# Mutating a helical minibinder against ribosomal protein bL9

The target is bL9, a protein of the large ribosomal subunit, from Syntrophotalea carbinolica.

Target sequence: MDIILMENVDGLGQIGDLVKVKPGYARNFLIPQKFAVEANTRNIKELEHQKRQLEHKAQKVLQASEVVKAQIEKVTCEFALRAGDDGKLFGSVTSMEIQAKLAESGVEVDRKKIQLDEPIKALGEYEVAVKLPAGILATVKVAVTALD

The starting binder is a 77-residue helical miniprotein: SEEELYEEFEEEAEELDEEEAEIARRLLEKVEEYAEEGNIEAAEIVEGIFGILAERTGNEVFAFAGMLASKIRKARQ

Predicted complex (target, then binder):
């Protein structure tokens, strides 16, 4: 009986291997434990249906993330804050403030997905990455200017 | 192009953790190996394994990787 492994199985092979085994071993152990799938035409059709459903969902998530990325990349988060003569802020800009500015522009993102290692403490222009679903990274522009 | 599809696959694999990325790369290798041997049935089953892994792990990156692996195989047919 031909099977394809879904996990590394000691003494049998690695994930993705096509292996011939005794039918009893496959039907009573490997397949029920989800360590393998049967390599036949019927199983191919069942897997293809499941694959198409998941690919459709994945494509929808990707499309939604690309839309959000485009929205984020059109926004400049502008902060006018008090600063000293050397350009250092009396306060800082954190991921919370960036989240709030994005929300004002109609973009809702999780604060934890905003990749800001340290609060911004100086005037200038910054590019901050935002992690989105489907492994998409967006870049938001942050502009910090002196308050008049 | 086929080269662009390989680049997209690697980008998706890099979004997985190290162990999952190695699994994804190995599965792509098996898809290509079986397709080159003329065993399209085995290649298609391996493509379906990406979808099963996406569901089991809750990580839809596997589904994207599987979609790209299928496109790579079909581009070579």
């Amino acid at each position: 009986m031909d099977i394809i492994l879904m996990e590394n199985v000691d003494g049998l092979g690695q994930i993705g291997d096509l292996v011939k085994v005794k039918p009893g071993y496959a039907r009573n152990f490997l397949i029920p434990q989800k360590f393998a799938v049967e390599a036949n035409t019927r199983n191919i059709k069942e897997l293809e249906h499941q694959k198409r459903q998941l690919e459709h969902k994945a494509q929808k998530v990707l499309q939604a993330s690309e839309v959000v990325k485009a929205q984020i990349e059109k926004v400049t988060c502008e902060f006018a804050l008090r600063a000293g003569d050397d350009g250092k802020l009396f306060g800082s800009v954190t991921s919370m403030e960036i989240q709030a500015k994005l929300a004002e522009s109609g973009v809702e993102v999780d604060r934890k997905k905003i990749q800001l290692d340290e609060p911004i403490k100086a005037l200038g222009e910054y590019e901050v990455a935002v992690k989105l679903p489907a492994g998409i990274l967006a870049t938001v522009k942050v502009a910090v200017t002196a308050l008049d | 192009s086929e080269e662009e599809l390989y680049e997209e696959f690697e980008e998706e694999a890099e979004e997985l953790d190290e162990e999952e990325a190695e699994i994804a790369r190995r599965l792509l290798e098996k898809v290509e190996e079986y397709a080159e041997e003329g065993n399209i049935e085995a290649a298609e089953i391996v493509e379906g394994i990406f979808g099963i892994l996406a569901e089991r792990t809750g990580n839809e990156v596997f589904a994207f990787a599987g979609m790209l692996a299928s496109k790579i195989r079909k581009a070579r047919q």

The site includes target strand residues I4 and G16 to L18, loop residues M6, Q14 and I15, and a helical stretch from L47 to A58. All structures and binding effects here are computational predictions, with no experimental measurement behind them. Each variant is made from the incumbent, the best design so far, and compared with it. Mutations are always in the binder.

## 1. R26F and I52M

Binder R26 hydrogen-bonds to target Q14 and the I15 backbone and forms a salt bridge with D17, while binder I52 rests on target M6. The variant is a poorer predicted binder and cannot be placed reliably. Phenylalanine cannot reproduce arginine's polar bonds, a plausible cause, though the pair leaves this uncertain.

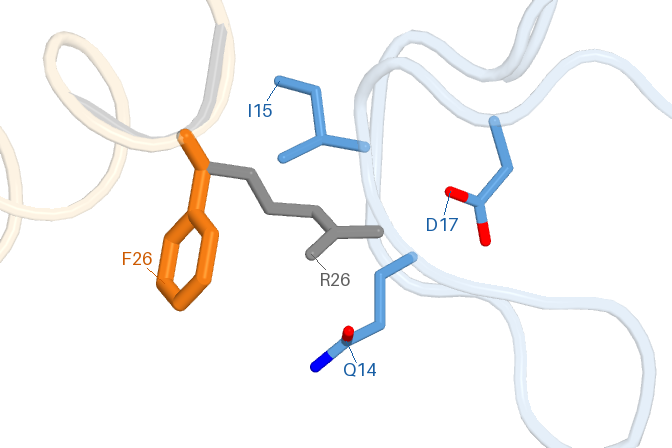
R26F near target Q14, I15 and D17, overlaid on the earlier pose, with the old side chain gray, the new one orange and target residues blue. Each close-up shows one of several predicted models, with close polar atoms joined by dashes; the text goes by what most predictions agree on, which may be fewer bonds.

## 2. G48T and I52M

Binder G48 only grazes target L47, and I52 contacts target M6. The modelled interface improves greatly, and this variant becomes the incumbent. T48 meets target Q50 and K51, while M52 spans M6, V37 and Q50. Binder E44 gains a salt bridge to target K51 and binder E12 a hydrogen bond to the target A134 backbone, although contacts with target I44 disappear. Both new side chains probably fill spare room, but their contributions cannot be separated.

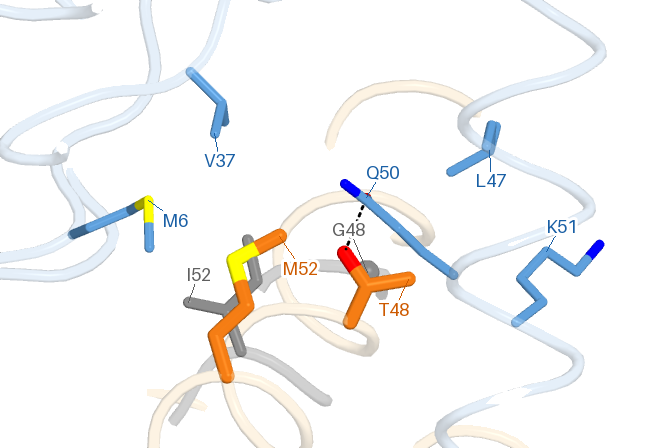
G48T and I52M with target M6, V37, L47, Q50 and K51.

## 3. L27Y and I45L

Binder L27 lies against target I15, and I45 against target I4 and A39. The calculation strongly disfavors the pair and finds no dependable pose. These nonpolar contacts may be sensitive to shape, so either the bulky tyrosine or leucine's different branching could be responsible.

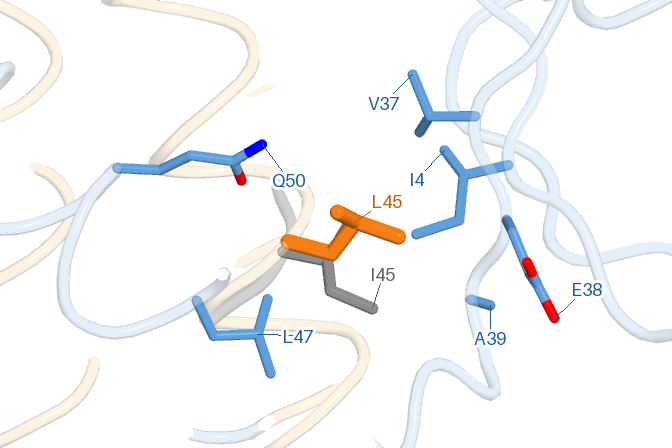
I45L beside target I4, V37, A39 and L47.

## 4. K30H

Binder K30 lies along target G16 and D17 and forms a salt bridge with D17. The predicted effect is strongly negative, leaving the binder's position unresolved. Histidine is shorter and mostly uncharged, so it probably cannot maintain the bridge.

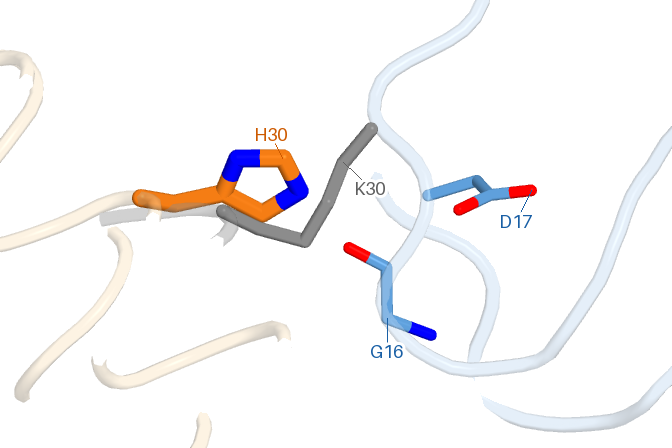
K30H next to target G16 and D17.

## 5. E15M

Binder E15, in the first helix, forms a salt bridge with target K113 and touches P133. Methionine is favored by the calculation and is carried forward. M15 settles against target K113, K131, L132 and P133. Proline, leucine and the hydrocarbon stems of lysines can form a greasy patch, and covering it appears to be worth more than the salt bridge.

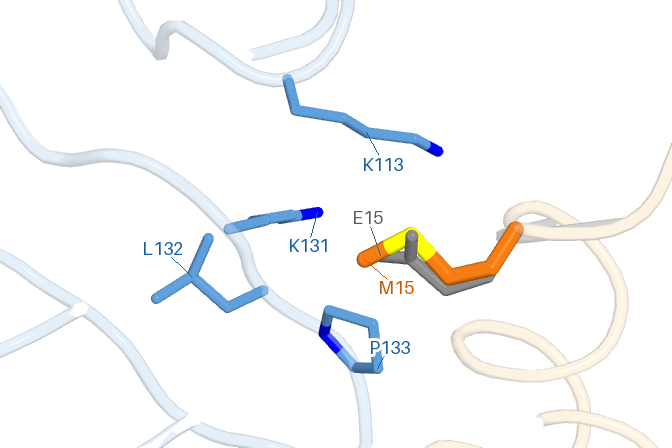
E15M among target K113, K131, L132 and P133.

## 6. I45Y

Binder I45, in the third helix, nestles against target I4 and A39. With tyrosine, the modelled interface deteriorates. Y45 contacts target L47 instead, and binder I49 loses target V37. The ring seems too large for the space isoleucine occupies.

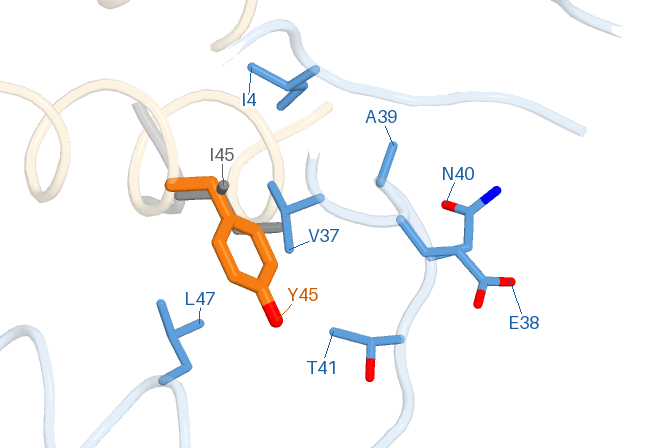
I45Y with target I4, V37, A39 and L47.

## 7. I49K and A63M

Binder I49 contacts target I4, M6 and V37, and A63 sits against target K57. This is a much poorer predicted binder. K49 touches target M6 and I15, bonds to the M6 backbone and pairs with E7, but leaves I4 and V37. M63 adds target V61. The new contacts may not repay placing a charge among nonpolar residues, and extra bulk at 63 could also contribute.

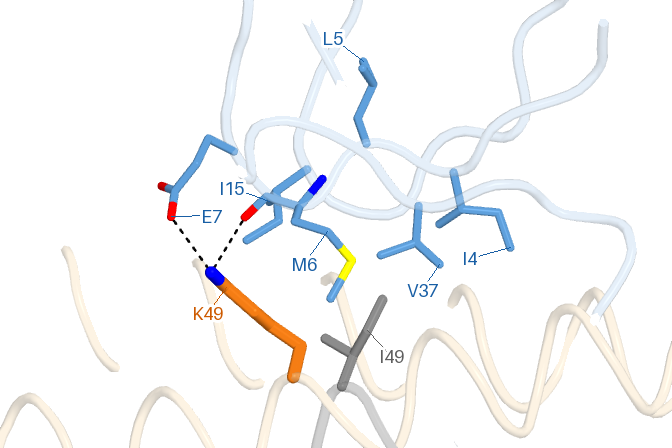
I49K near target I4, M6, E7, I15 and V37.

## 8. V46A and A63G

Binder V46 leans on target I4, and A63 on target K57. The predicted effect is large and negative. A46 scarcely reaches I4, G63 only brushes target A58, and the salt bridge from binder E44 to target K51 is lost. Both mutations remove packing surface, and glycine may also loosen the fourth helix.

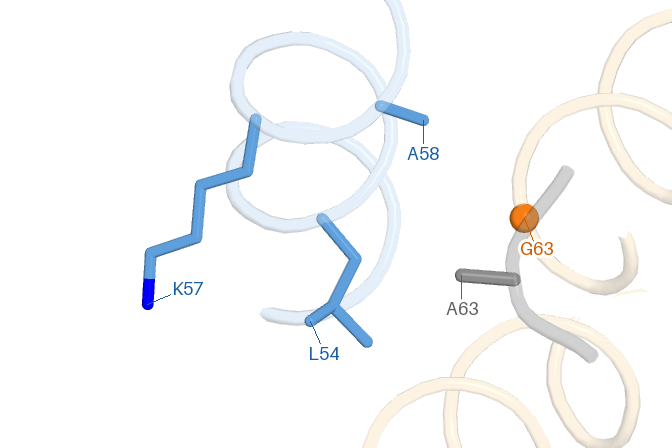
A63G facing target L54, K57 and A58.

## 9. A63L

Binder A63 offers just a methyl group to target K57. Leucine is disfavored by the calculation. L63 still touches K57 and binder E60 gains target V61, but binder E12 loses target P133 and its bond to the A134 backbone. Binder R73 also comes near the like charge of target K51. The larger side chain probably shifts the binder enough to disturb distant contacts.

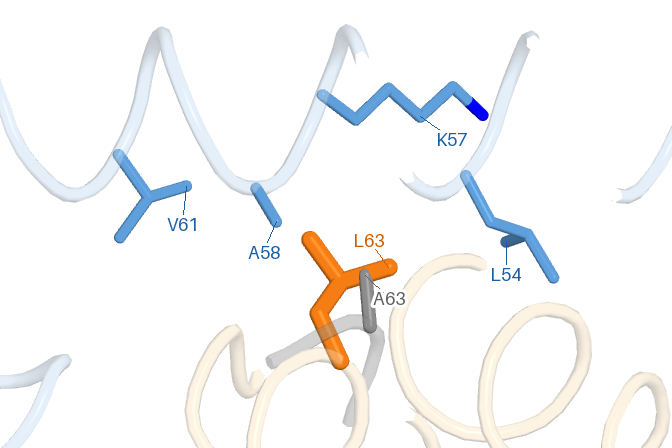
A63L with target L54, K57, A58 and V61.

## 10. E44K and M67L

Binder E44 touches target L47 and forms a salt bridge with K51, while binder M67 rests on target A58. The modelled interface deteriorates. K44 and L67 keep L47 and A58 respectively, but the bridge is gone, and binder I49 loses target I4 and V37. Charge reversal near K51 is the likelier cause, although it is not tested alone.

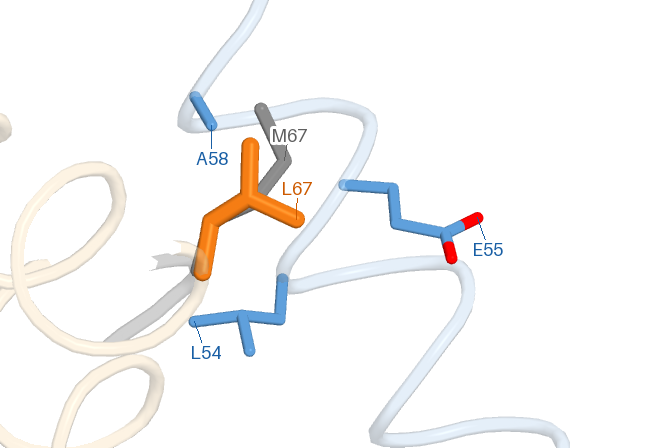
M67L beside target L54, E55 and A58.

## 11. R26K and I49A

Binder R26 bonds to target Q14, the I15 backbone and D17, and binder I49 contacts target I4, M6 and V37. The result is a poorer predicted binder. K26 holds only Q14, and A49 only M6. Lysine preserves the charge but lacks arginine's branched set of hydrogen-bond donors, while alanine covers less nonpolar surface. Either loss could matter.

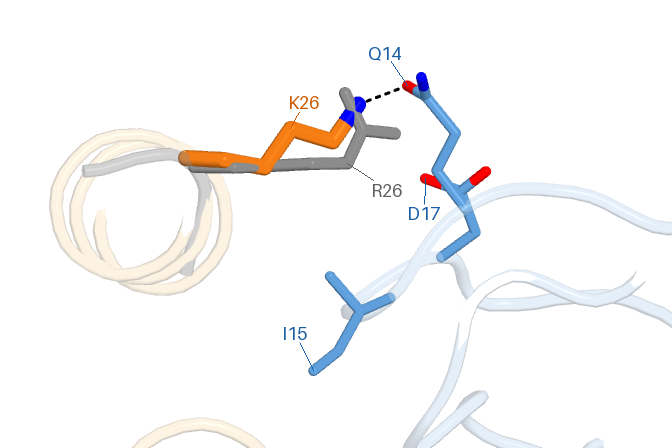
R26K with target Q14, I15 and D17.

## 12. E18P and A63L

Binder E18 has no persistent target contact, and A63 touches target K57. The predicted effect is negative. P18 also stays clear of the target, while L63 meets target L54 and K57. As with A63L alone, binder E12 loses target P133 and the A134 hydrogen bond. Leucine could therefore account for the outcome, leaving proline's role unclear.

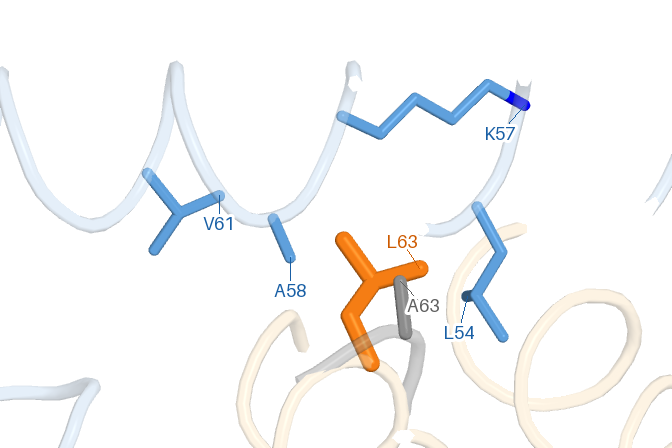
A63L against target L54, K57, A58 and V61.

## 13. K30L

Binder K30 contacts target G16 and pairs with D17. Leucine is heavily disfavored by the calculation, and no trustworthy binding arrangement emerges. Together with K30H, this suggests that the position needs a long, positively charged side chain to reach the aspartate.

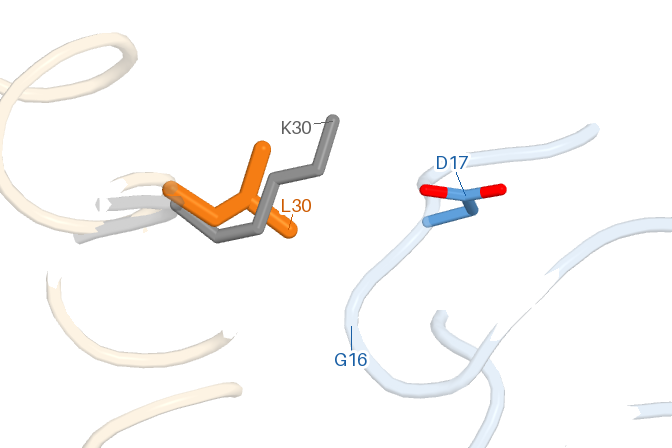
K30L near target G16 and D17, superimposed on the earlier pose.

## 14. E12K and A63D

Binder E12 lies on target P133 and A134 and hydrogen-bonds to the backbone of A134 and G135. Binder A63 contacts target K57. The variant is a far poorer predicted binder, with no well-defined placement. Lysine cannot accept backbone hydrogen bonds as glutamate does, and aspartate may be hard to fit into the close contact at 63. Neither explanation is isolated.

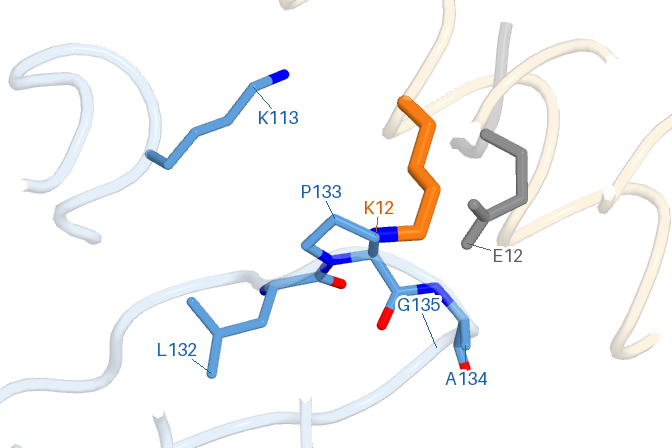
E12K by target K113, P133, A134 and G135, overlaid on the earlier pose.

## 15. I49L and G51L

Binder I49 contacts target I4, M6 and V37, whereas G51 hardly reaches target L54 and K57. The modelled interface improves, and both mutations enter the incumbent. L49 makes only glancing contacts, but L51 lies against target Q50, Q53, L54 and K57. Binder E60 gains a salt bridge to target K57, while binder R56 loses one to target E7. Filling the gap beside the target helix is the likely benefit, though G51L is not tested separately.

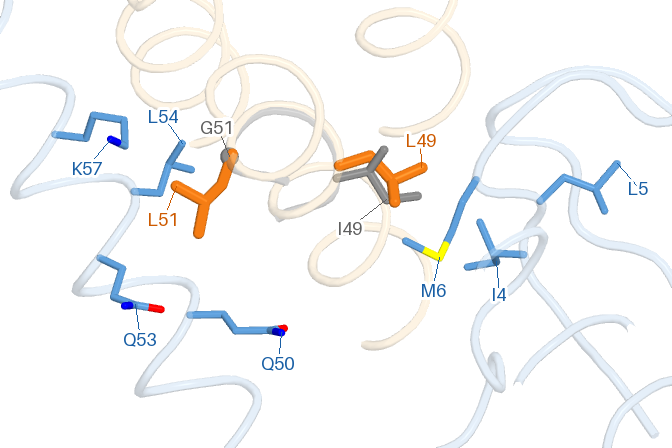
I49L and G51L with target I4, M6, Q50, Q53, L54 and K57.

## 16. M52L

In the incumbent, binder M52 contacts only target M6. The predicted effect is essentially neutral, and methionine stays. L52 keeps that contact, binder L49 gains target M6, and binder R56 trades a hydrogen bond to the target K34 backbone for one to M6. Either nonpolar side chain seems adequate here.

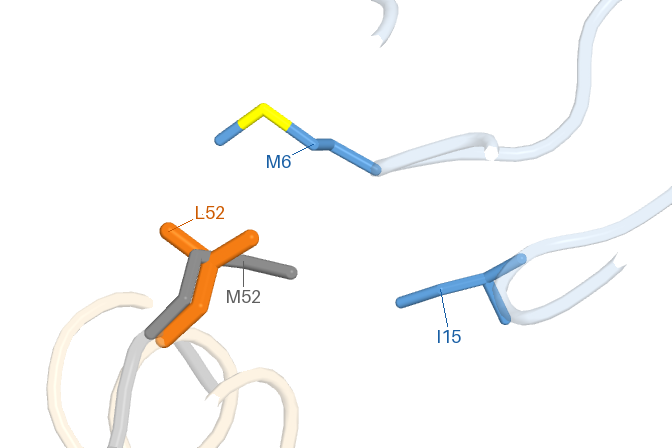
M52L next to target M6 and I15.

## 17. L49K and M52L

Binder L49 lightly touches target I4 to M6, I15 and G16, and M52 rests on target M6. The calculation disfavors this combination. K49 contacts M6, L52 slips almost out of reach of it, and binder I23 and L53 both lose target I15. Since M52L alone changes little, lysine is the probable cause, consistent with position 49 preferring a nonpolar side chain.

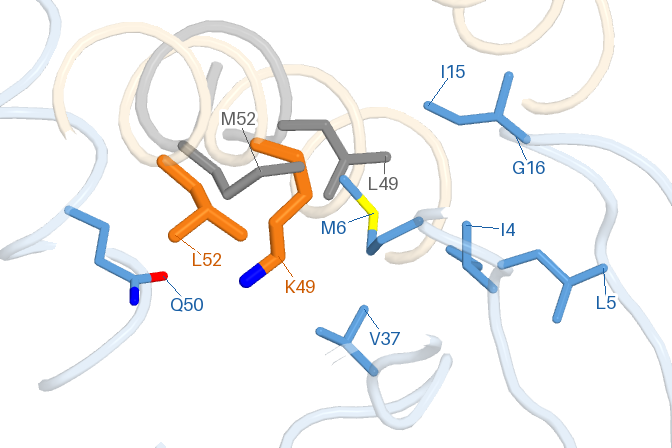
L49K and M52L among target I4, M6, I15, G16 and V37.

## 18. M15R

Binder M15 covers target K113, L132 and P133. Arginine makes a poorer predicted binder. R15 keeps these contacts and hydrogen-bonds to the target K131 and L132 backbone, but brings a positive charge close to K113. Binder E14 also loses its backbone hydrogen bond with target K113. As methionine outperforms both glutamate and arginine in the predictions, this patch appears to prefer an uncharged partner.

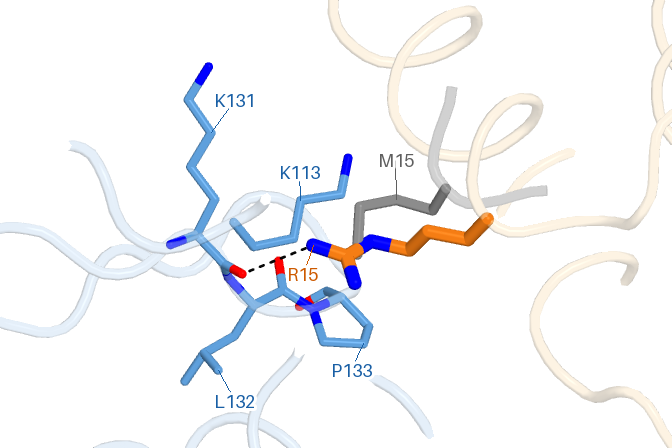
M15R with target K113, K131, L132 and P133.

## 19. L53A and E60Y

Binder L53 contacts target I15, and E60 forms a salt bridge with target K57. The modelled interface deteriorates sharply. A53 has no lasting target contact, and Y60 touches K57 without the charge pairing. Binder E12 also loses its bond to the target G135 backbone. Lost nonpolar cover and lost charge attraction may both contribute.

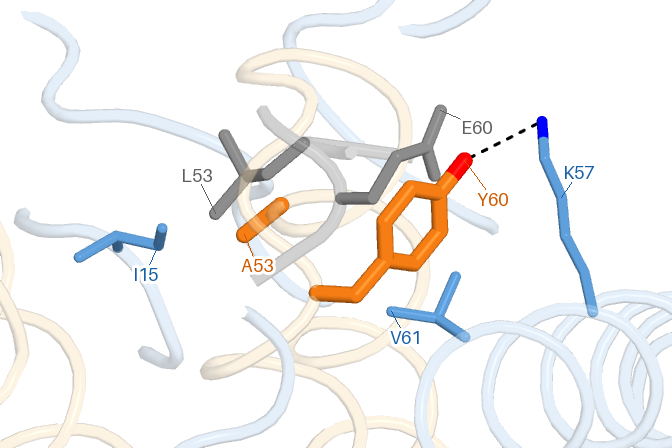
L53A and E60Y with target I15, K57 and V61.

## The final design and what the target wants

The best design is variant 15, carrying E15M, G48T, I49L, G51L and I52M. It is a far better predicted binder than the start, and its interface is modelled with confidence.

Final sequence: SEEELYEEFEEEAEMLDEEEAEIARRLLEKVEEYAEEGNIEAAEIVETLFLMLAERTGNEVFAFAGMLASKIRKARQ

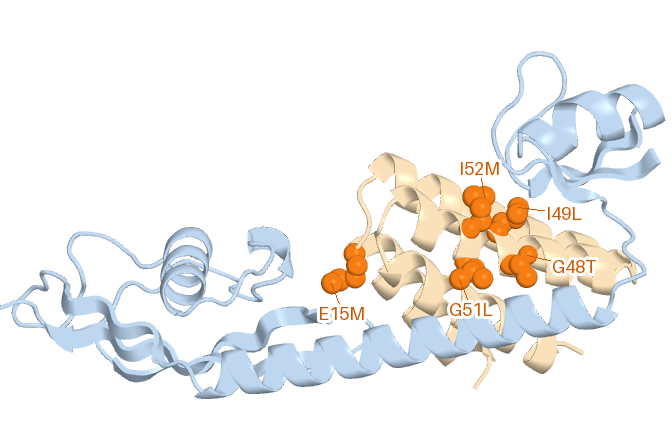
The final complex, with the target pale blue, the binder pale orange and side chains that differ from the start as orange spheres.

The predictions favor a polar anchor around target Q14 to L18, supplied by binder R26, K30 and Y34. The evidence is clearest for K30, where both replacements leave no reliable pose. They also favor keeping glutamate at binder positions 12, 44 and 60, facing the target A134 and G135 backbone, K51 and K57 respectively, although these were only mutated in pairs.

Nonpolar side chains carry much of the remaining modelled interface. Binder L27 and L53 cover target I15, I45 and V46 cover target I4, and methionine or leucine at 52 meets target M6. Methionine suits binder position 15 beside target L132 and P133, and F64 lies against target A58, V61 and A134. Along the target helix, the favored designs replace binder glycines with T48 and L51 but retain the small A63.

The predictions argue against charge at binder positions 15 and 49, tyrosine at 45, and leucine at 63, where no tested replacement appears in a favored variant. Added bulk seems useful where it fills a gap without displacing established contacts.